# Reading a minibinder's interface with the CysO-cysteine peptidase

The surface we are looking at belongs to the CysO-cysteine peptidase. It includes a helix bearing leucines, a tyrosine and several charged side chains, a second short helix, and nearby loops with aromatic and polar residues. A 66-residue minibinder covers it.

Here is the target: MLTITQALHDQIVAHARQDHPDEACGVVAGPVGSGRPERFIPMLNAARSPTFYEFDSGDLLKLYREMDDRDEEPVVIYHSHTATEAYPSRTDISYANEPGAHYVLVSTADTDDAGPFQFRSFRIVDGEVTEEEVKIVEAYG

And here is the starting binder: QTLEEKQRVAKELLSEFLGEEFAEAAKSSSGRYSAESIRRFLRTGSFSPRQKRALRFAILLFYESR

In silico complex, binder last:
Amino acid sequence: MLTITQALHDQIVAHARQDHPDEACGVVAGPVGSGRPERFIPMLNAARSPTFYEFDSGDLLKLYREMDDRDEEPVVIYHSHTATEAYPSRTDISYANEPGAHYVLVSTADTDDAGPFQFRSFRIVDGEVTEEEVKIVEAYG
Amino acid sequence: QTLEEKQRVAKELLSEFLGEEFAEAAKSSSGRYSAESIRRFLRTGSFSPRQKRALRFAILLFYESR
Repeated sequence: MLTITQALHDQIVAHARQDHPDEACGVVAGPVGSGRPERFIPMLNAARSPTFYEFDSGDLLKLYREMDDRDEEPVVIYHSHTATEAYPSRTDISYANEPGAHYVLVSTADTDDAGPFQFRSFRIVDGEVTEEEVKIVEAYG
Repeated sequence: QTLEEKQRVAKELLSEFLGEEFAEAAKSSSGRYSAESIRRFLRTGSFSPRQKRALRFAILLFYESR
């Protein structure tokens, strides 16, 4: 189960909407071992593509240094799909290497203005995908 | 961004957080980093939690969703 604040959920969705039709990507950092997403870190899709994303390598190094300085780790790793459902592709699964992270996908393919964007969360462990419930809260406990 | 930039950043990250010897050991037989070479090194070695985080994060340099 992913427990995440309404504010962080809304920031992820807003980023995905803003970057549409390019895929959005980023991280939500939290204290090491907490499992609690706390610090929203939207990242530039260096590919600027509607069908894949790529982190800028300099931005990744900077991100890791900041998290290490703060004793943080990526708790959520997110990206968006612009033409397909919010489910990890075969490529997403093969490159997933954070078994402790929550892989969040948002789909902006839904053009029904009355319907919500898909916001789904997965664990990806040794190539095995398990969807988990998303619990949205106002504040952590 | 180029494959050369990714290689330079991977070396910098791994050297900084694992040391130069371990950074070299994470390379493939071709002498370059890849998601596969780093993943194999992570699976076959013994590392502290902080070292494991650095190795997993270096894999993100090669992450693509296609």

Every structure we discuss is a model, and every effect on binding comes from computation rather than experiment. Each variant is built on the best design so far, which we call the reference, and is compared with it. Replacements are always in the binder.

## Arg53Leu/Phe57Tyr

We begin in helix 4 with Arg53Leu/Phe57Tyr, a large predicted loss. In the reference, the binder's Arg53 only grazes the target, while its Phe57 nestles against the target's Leu60, Leu63, Tyr64 and Met67. The variant cannot be placed on the target with confidence, so we have no new contacts to read and cannot divide the blame.

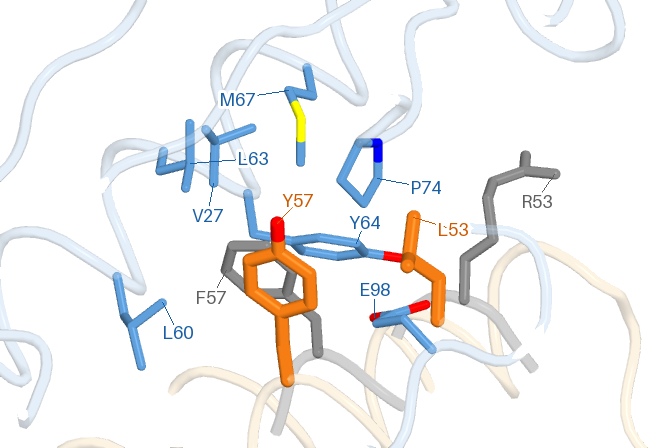
Arg53Leu/Phe57Tyr near target Leu60, Leu63, Tyr64 and Met67, with old side chains in gray, new ones in orange and target residues in blue. Dashes in these pictures mark polar contacts in a single prediction; the text counts only contacts that most of the models share.

## Leu13Tyr

Leu13Tyr, in helix 1, is expected to hurt binding badly. Leucine lies against the target's Leu61 and Tyr64, and so does tyrosine, so the contacts alone don't explain it. Perhaps a bulky ring with a hydroxyl fits poorly in a space suited to leucine.

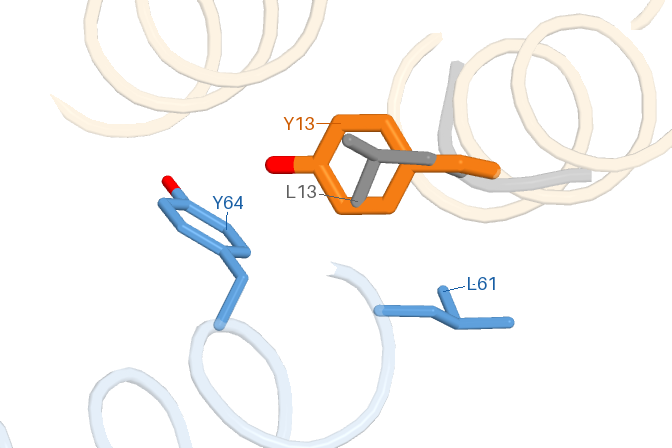
Leu13Tyr with target Leu61 and Tyr64.

## Gln1Arg

At the binder's N-terminus, Gln1Arg is predicted to weaken binding. Glutamine hydrogen-bonds to the backbone of the target's Phe55 and Ser57 and to the Ser57 side chain, and rests on Asp56. Arginine finds no lasting contact. A backbone hydrogen bond appears between binder Glu64 and target Tyr95, but apparently does not make up for the lost anchor.

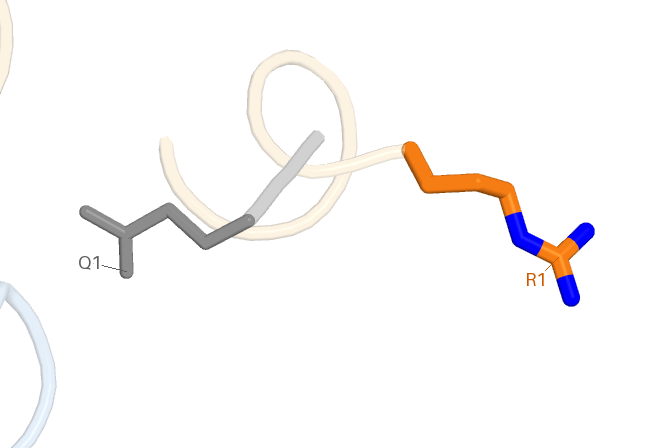
Gln1Arg, with the old binder laid onto the new pose and no target residue close enough to draw.

## Leu13Ile

Back in helix 1, Leu13Ile gives a predicted loss. Isoleucine keeps the target's Leu61 but no longer reaches Tyr64, and the binder's Phe17 slips off target Arg65. These isomers differ in where they branch, so position 13 seems to need leucine's shape as well as its hydrophobicity.

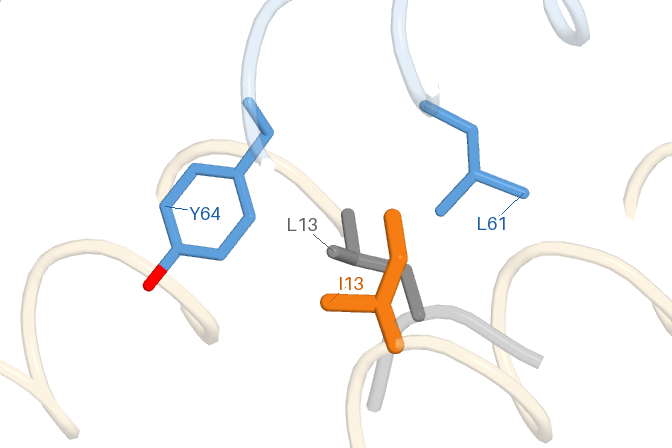
Leu13Ile beside target Leu61 and Tyr64.

## Gln1Glu/Arg53Pro

Gln1Glu/Arg53Pro is predicted to weaken binding greatly. Glutamate still hydrogen-bonds to the target's Ser57, but loses the bond to the Phe55 backbone and puts a negative charge near Asp56. Proline at binder position 53 settles against target Tyr64, yet it sits in helix 4 with no amide hydrogen to offer. Charge repulsion, helix strain or both could be responsible.

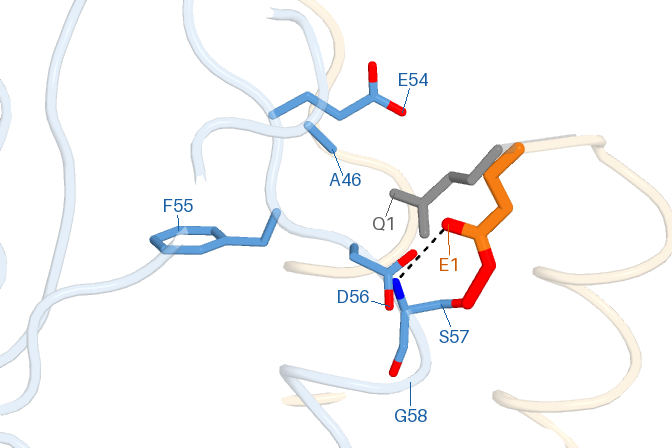
Gln1Glu, with target residues including Phe55, Asp56 and Ser57.

## Phe57Tyr/Arg66Glu

We expect Phe57Tyr/Arg66Glu to hurt. The tyrosine keeps the target's Tyr64 and Met67 and reaches Pro74, but gives up Leu60 and Leu63. The binder's terminal Arg66 has only faint contacts, and glutamate holds none steadily. Among other shifts, binder Ile59 leaves target Asn97. A hydroxyl may be unwelcome among those leucines, though the pair prevents a firm assignment.

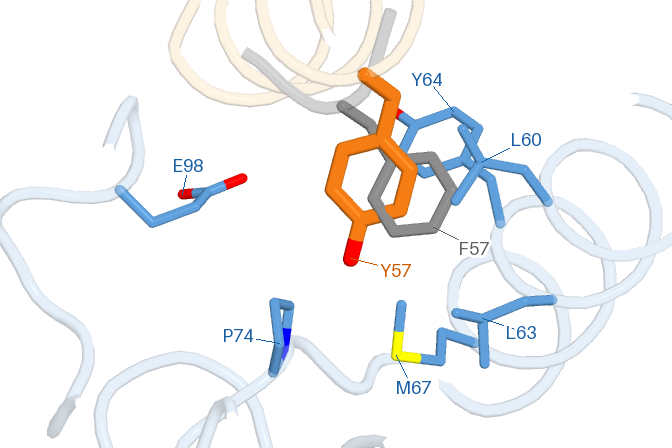
Phe57Tyr among target Leu60, Leu63, Tyr64, Met67 and Pro74.

## Phe57Tyr/Tyr63Asn

With Phe57Tyr/Tyr63Asn, the result is a predicted loss. Of the phenylalanine's partners, the new tyrosine retains only target Tyr64. In the binder's C-terminal loop, Tyr63 hydrogen-bonds to the target's Tyr53 and Asp92 and lies against Tyr53 and Tyr95. The shorter asparagine keeps Tyr95 and bonds to the Ser94 backbone instead. Both positions lose partners, so either may contribute.

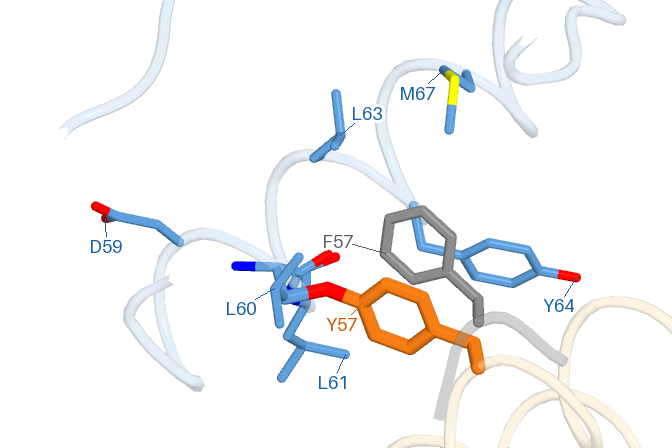
Phe57Tyr, with target residues including Leu60, Leu63, Tyr64 and Met67.

## Glu64Gly

Glu64Gly, in the binder's C-terminal loop, is expected to help. Glutamate merely brushes the target's Tyr53, Thr91 and Tyr95, and glycine is just as loosely associated with Phe52, Tyr53 and Tyr95. No new contact accounts for the gain. Glycine may let the loop bend more easily, or shedding a negative charge may suit this acidic target. This variant becomes the reference.

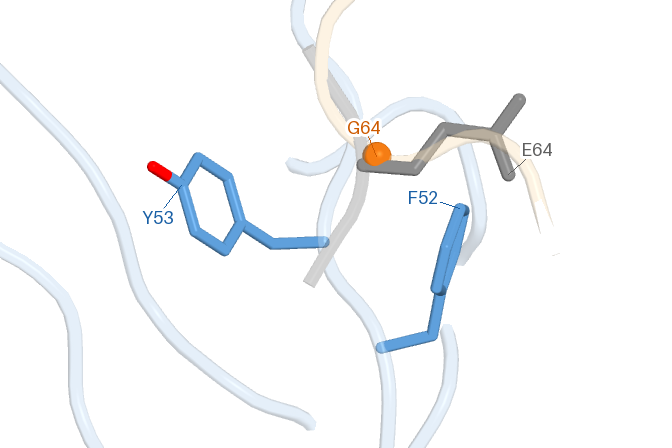
Glu64Gly near target Phe52 and Tyr53.

## Glu16Thr/Arg39His

For Glu16Thr/Arg39His, the predicted loss is large. In helix 1, Glu16 forms a salt bridge with the target's Arg65, which threonine cannot make. In helix 3, Arg39 hydrogen-bonds to the target's Asn97 and Ser94 backbone, whereas histidine hardly reaches Asn97. Binder Phe17 also loses target Arg65, and binder Ala54 loses its packing against target Tyr64. Long, charged side chains probably matter here, but we cannot separate the two.

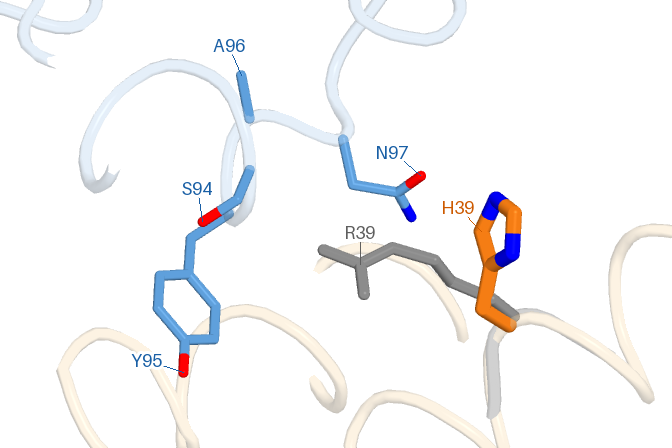
Arg39His with target Ser94, Tyr95, Ala96 and Asn97.

## Lys6Tyr/Phe17Met

Both replacements in Lys6Tyr/Phe17Met fall in helix 1, and together they are expected to hurt considerably. Tyrosine trades lysine's salt bridge with target Glu54 for hydrogen bonds to Glu54 and the Phe55 backbone, while binder Gln1 loses its own bonds to both and gains one to Asp56. Methionine touches only the target's Tyr64, where phenylalanine also covers Arg65 and Asp68. The lost charge pair and the lost broad ring are both plausible causes.

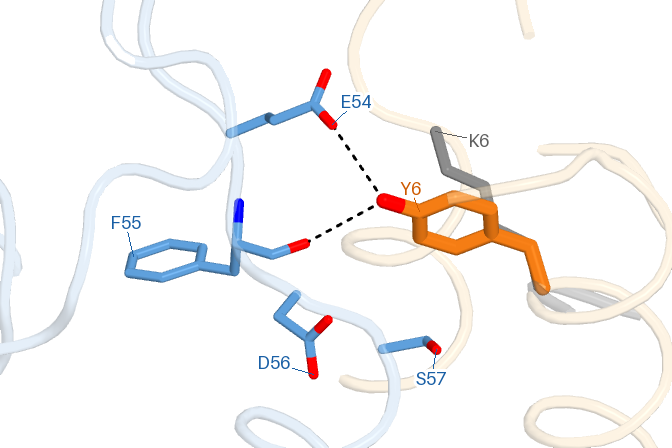
Lys6Tyr with target Glu54, Phe55, Asp56 and Ser57.

## Tyr63Leu/Arg66Val

In the C-terminal loop, Tyr63Leu/Arg66Val is predicted to weaken binding. Leucine lies against the target's Phe55 and Tyr95, but cannot supply tyrosine's hydrogen bonds to Tyr53 and Asp92. Binder Arg66, which rests on target Phe52 in this reference, becomes a valine that only skims Tyr95. Hydrophobic contact may be a poor substitute for polar bonds here, although the two replacements are entangled.

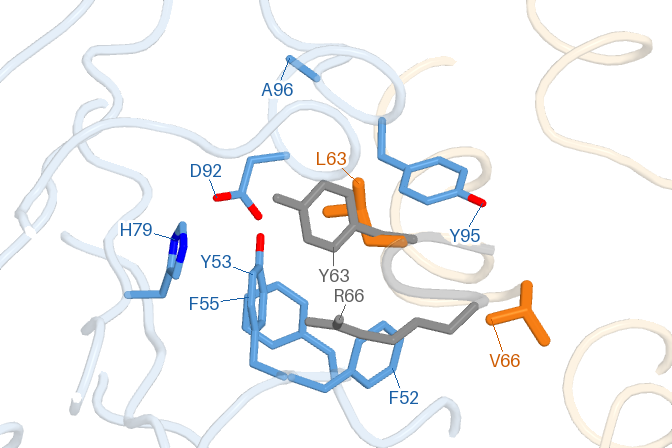
Tyr63Leu/Arg66Val near target Phe52, Tyr53, Phe55, Asp92 and Tyr95.

## Phe57Met

On its own, Phe57Met produces a predicted loss. Methionine keeps the target's Tyr64 but loses Leu60, Leu63 and Met67. Some packing appears elsewhere, while the salt bridge from binder Arg56 to target Glu98 disappears. A slim, flexible chain seems unable to fill this hydrophobic patch as the phenyl ring does.

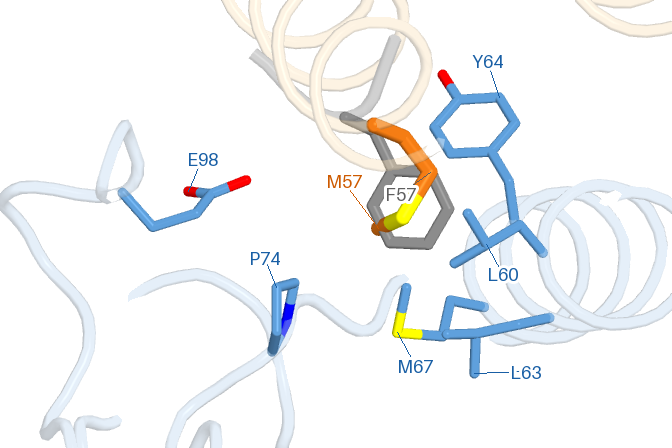
Phe57Met among target Leu60, Leu63, Tyr64 and Met67.

## Ala35Val/Tyr63Arg

Ala35Val/Tyr63Arg is predicted to strengthen binding. In helix 3, valine rests against the target's Tyr95, which alanine scarcely reaches in the reference. Arginine preserves the packing at binder position 63, hydrogen-bonds to the backbone of target Tyr53 and forms a salt bridge with Asp92. Binder Arg39 adds a bond to the target's Ala96 backbone, and binder Arg56 gains target Pro99 while losing its salt bridge to Glu98. Either replacement could be helping, and both enter the reference.

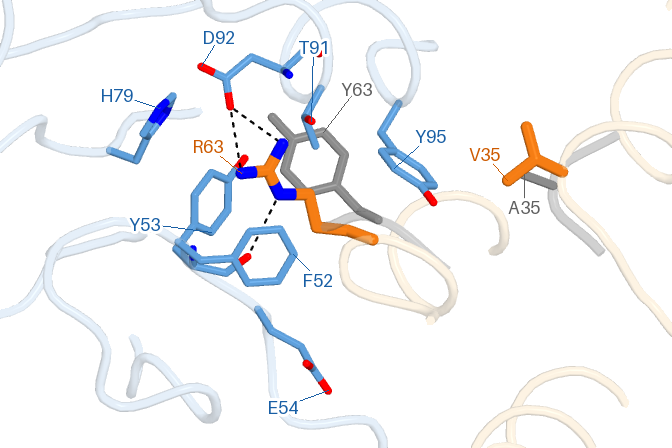
Ala35Val/Tyr63Arg, with target residues including Tyr53, Asp92 and Tyr95.

## Arg63Tyr

Reverting with Arg63Tyr leaves predicted binding essentially unchanged. Tyrosine gives up the salt bridge, but hydrogen-bonds to the target's Tyr53 and still lies against Tyr53, Asp92 and Tyr95. Notice that this separates the previous pair: since either residue serves at binder position 63, Val35 probably supplies most of that gain. The reference keeps arginine.

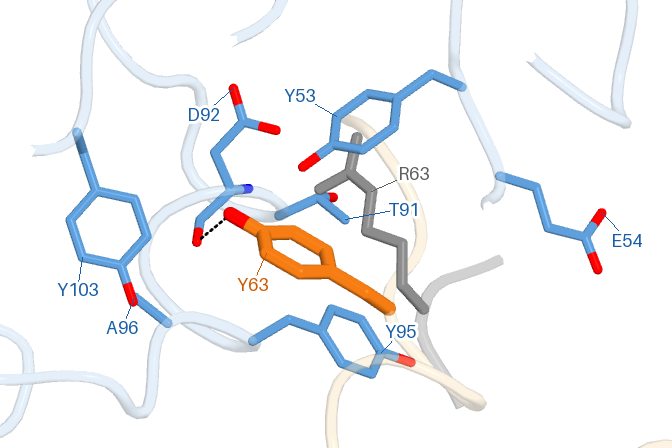
Arg63Tyr with target Tyr53, Asp92 and Tyr95.

## Arg50Tyr/Leu61Ile

In helix 4, Arg50Tyr/Leu61Ile brings a predicted gain. Tyrosine replaces the salt bridge to target Asp68 with a hydrogen bond and packing against that same residue. Isoleucine keeps the target's Leu60 but lets go of Ser57. Binder Arg53 now leans on target Glu73, while binder Gln1 and Arg56 lose some packing. The ring may fit this spot better than a flexible arginine, but neither replacement is tested alone. We carry both forward.

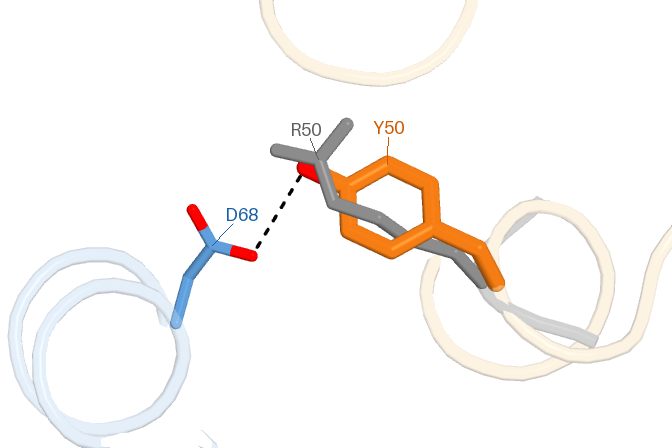
Arg50Tyr beside target Asp68.

## Val9Thr

Val9Thr, in helix 1, has no appreciable predicted effect. Threonine is shaped like valine, keeps its packing against the target's Ser57 and Leu61, and adds a hydrogen bond to Ser57. That bond may only repay the cost of taking a hydroxyl out of water. Valine stays in the reference.

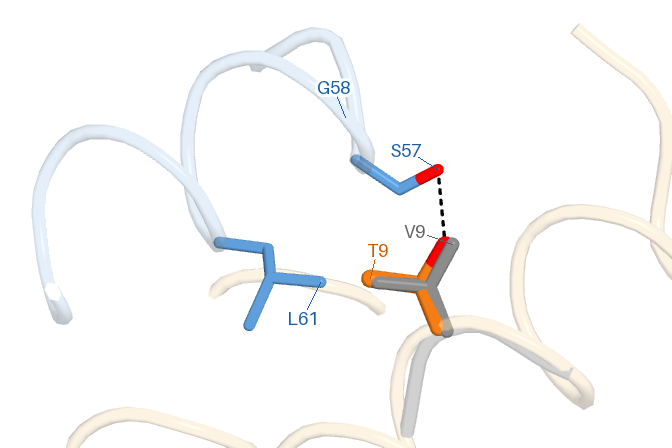
Val9Thr with target Ser57, Gly58 and Leu61.

## What this target wants from a binder

The best design combines Ala35Val/Arg50Tyr/Leu61Ile/Tyr63Arg/Glu64Gly. Its interface is modelled with confidence, and it shows a large predicted gain over the start.

Its sequence is: QTLEEKQRVAKELLSEFLGEEFAEAAKSSSGRYSVESIRRFLRTGSFSPYQKRALRFAILIFRGSR

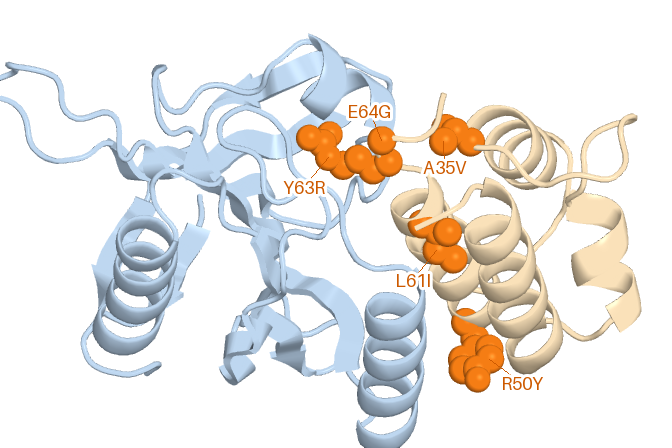
The whole final complex, with the target in pale blue, the binder in pale orange and side chains that differ from the start as orange spheres.

At the centre, the predictions favor hydrophobic side chains of the right shape against the target's helix from Leu60 to Met67. That means phenylalanine at binder position 57 and leucine at 13, with Phe17 alongside. On the other flank, they favor valine at binder position 35, against target Tyr95.

Around this core, they favor keeping the polar partners: the binder's Gln1 at target Phe55 and Ser57, Lys6 at Glu54, Glu16 at Arg65, and Arg39 at the Ser94 to Asn97 stretch. For Lys6, Glu16, Phe17 and Arg39, the evidence comes only from paired replacements. Binder position 63 appears to want a long hydrogen-bonding side chain, arginine or tyrosine, that reaches target Tyr53 and Asp92. Glycine is preferred over glutamate at binder position 64, Tyr50 and Ile61 are favored as a pair, and position 9 accepts valine or threonine.

The predictions argue against tyrosine or isoleucine at binder position 13, methionine at 57 and arginine at 1. Less directly, they discourage tyrosine at 57, glutamate at 1, proline at 53, and shortening the side chains that reach the target's polar rim.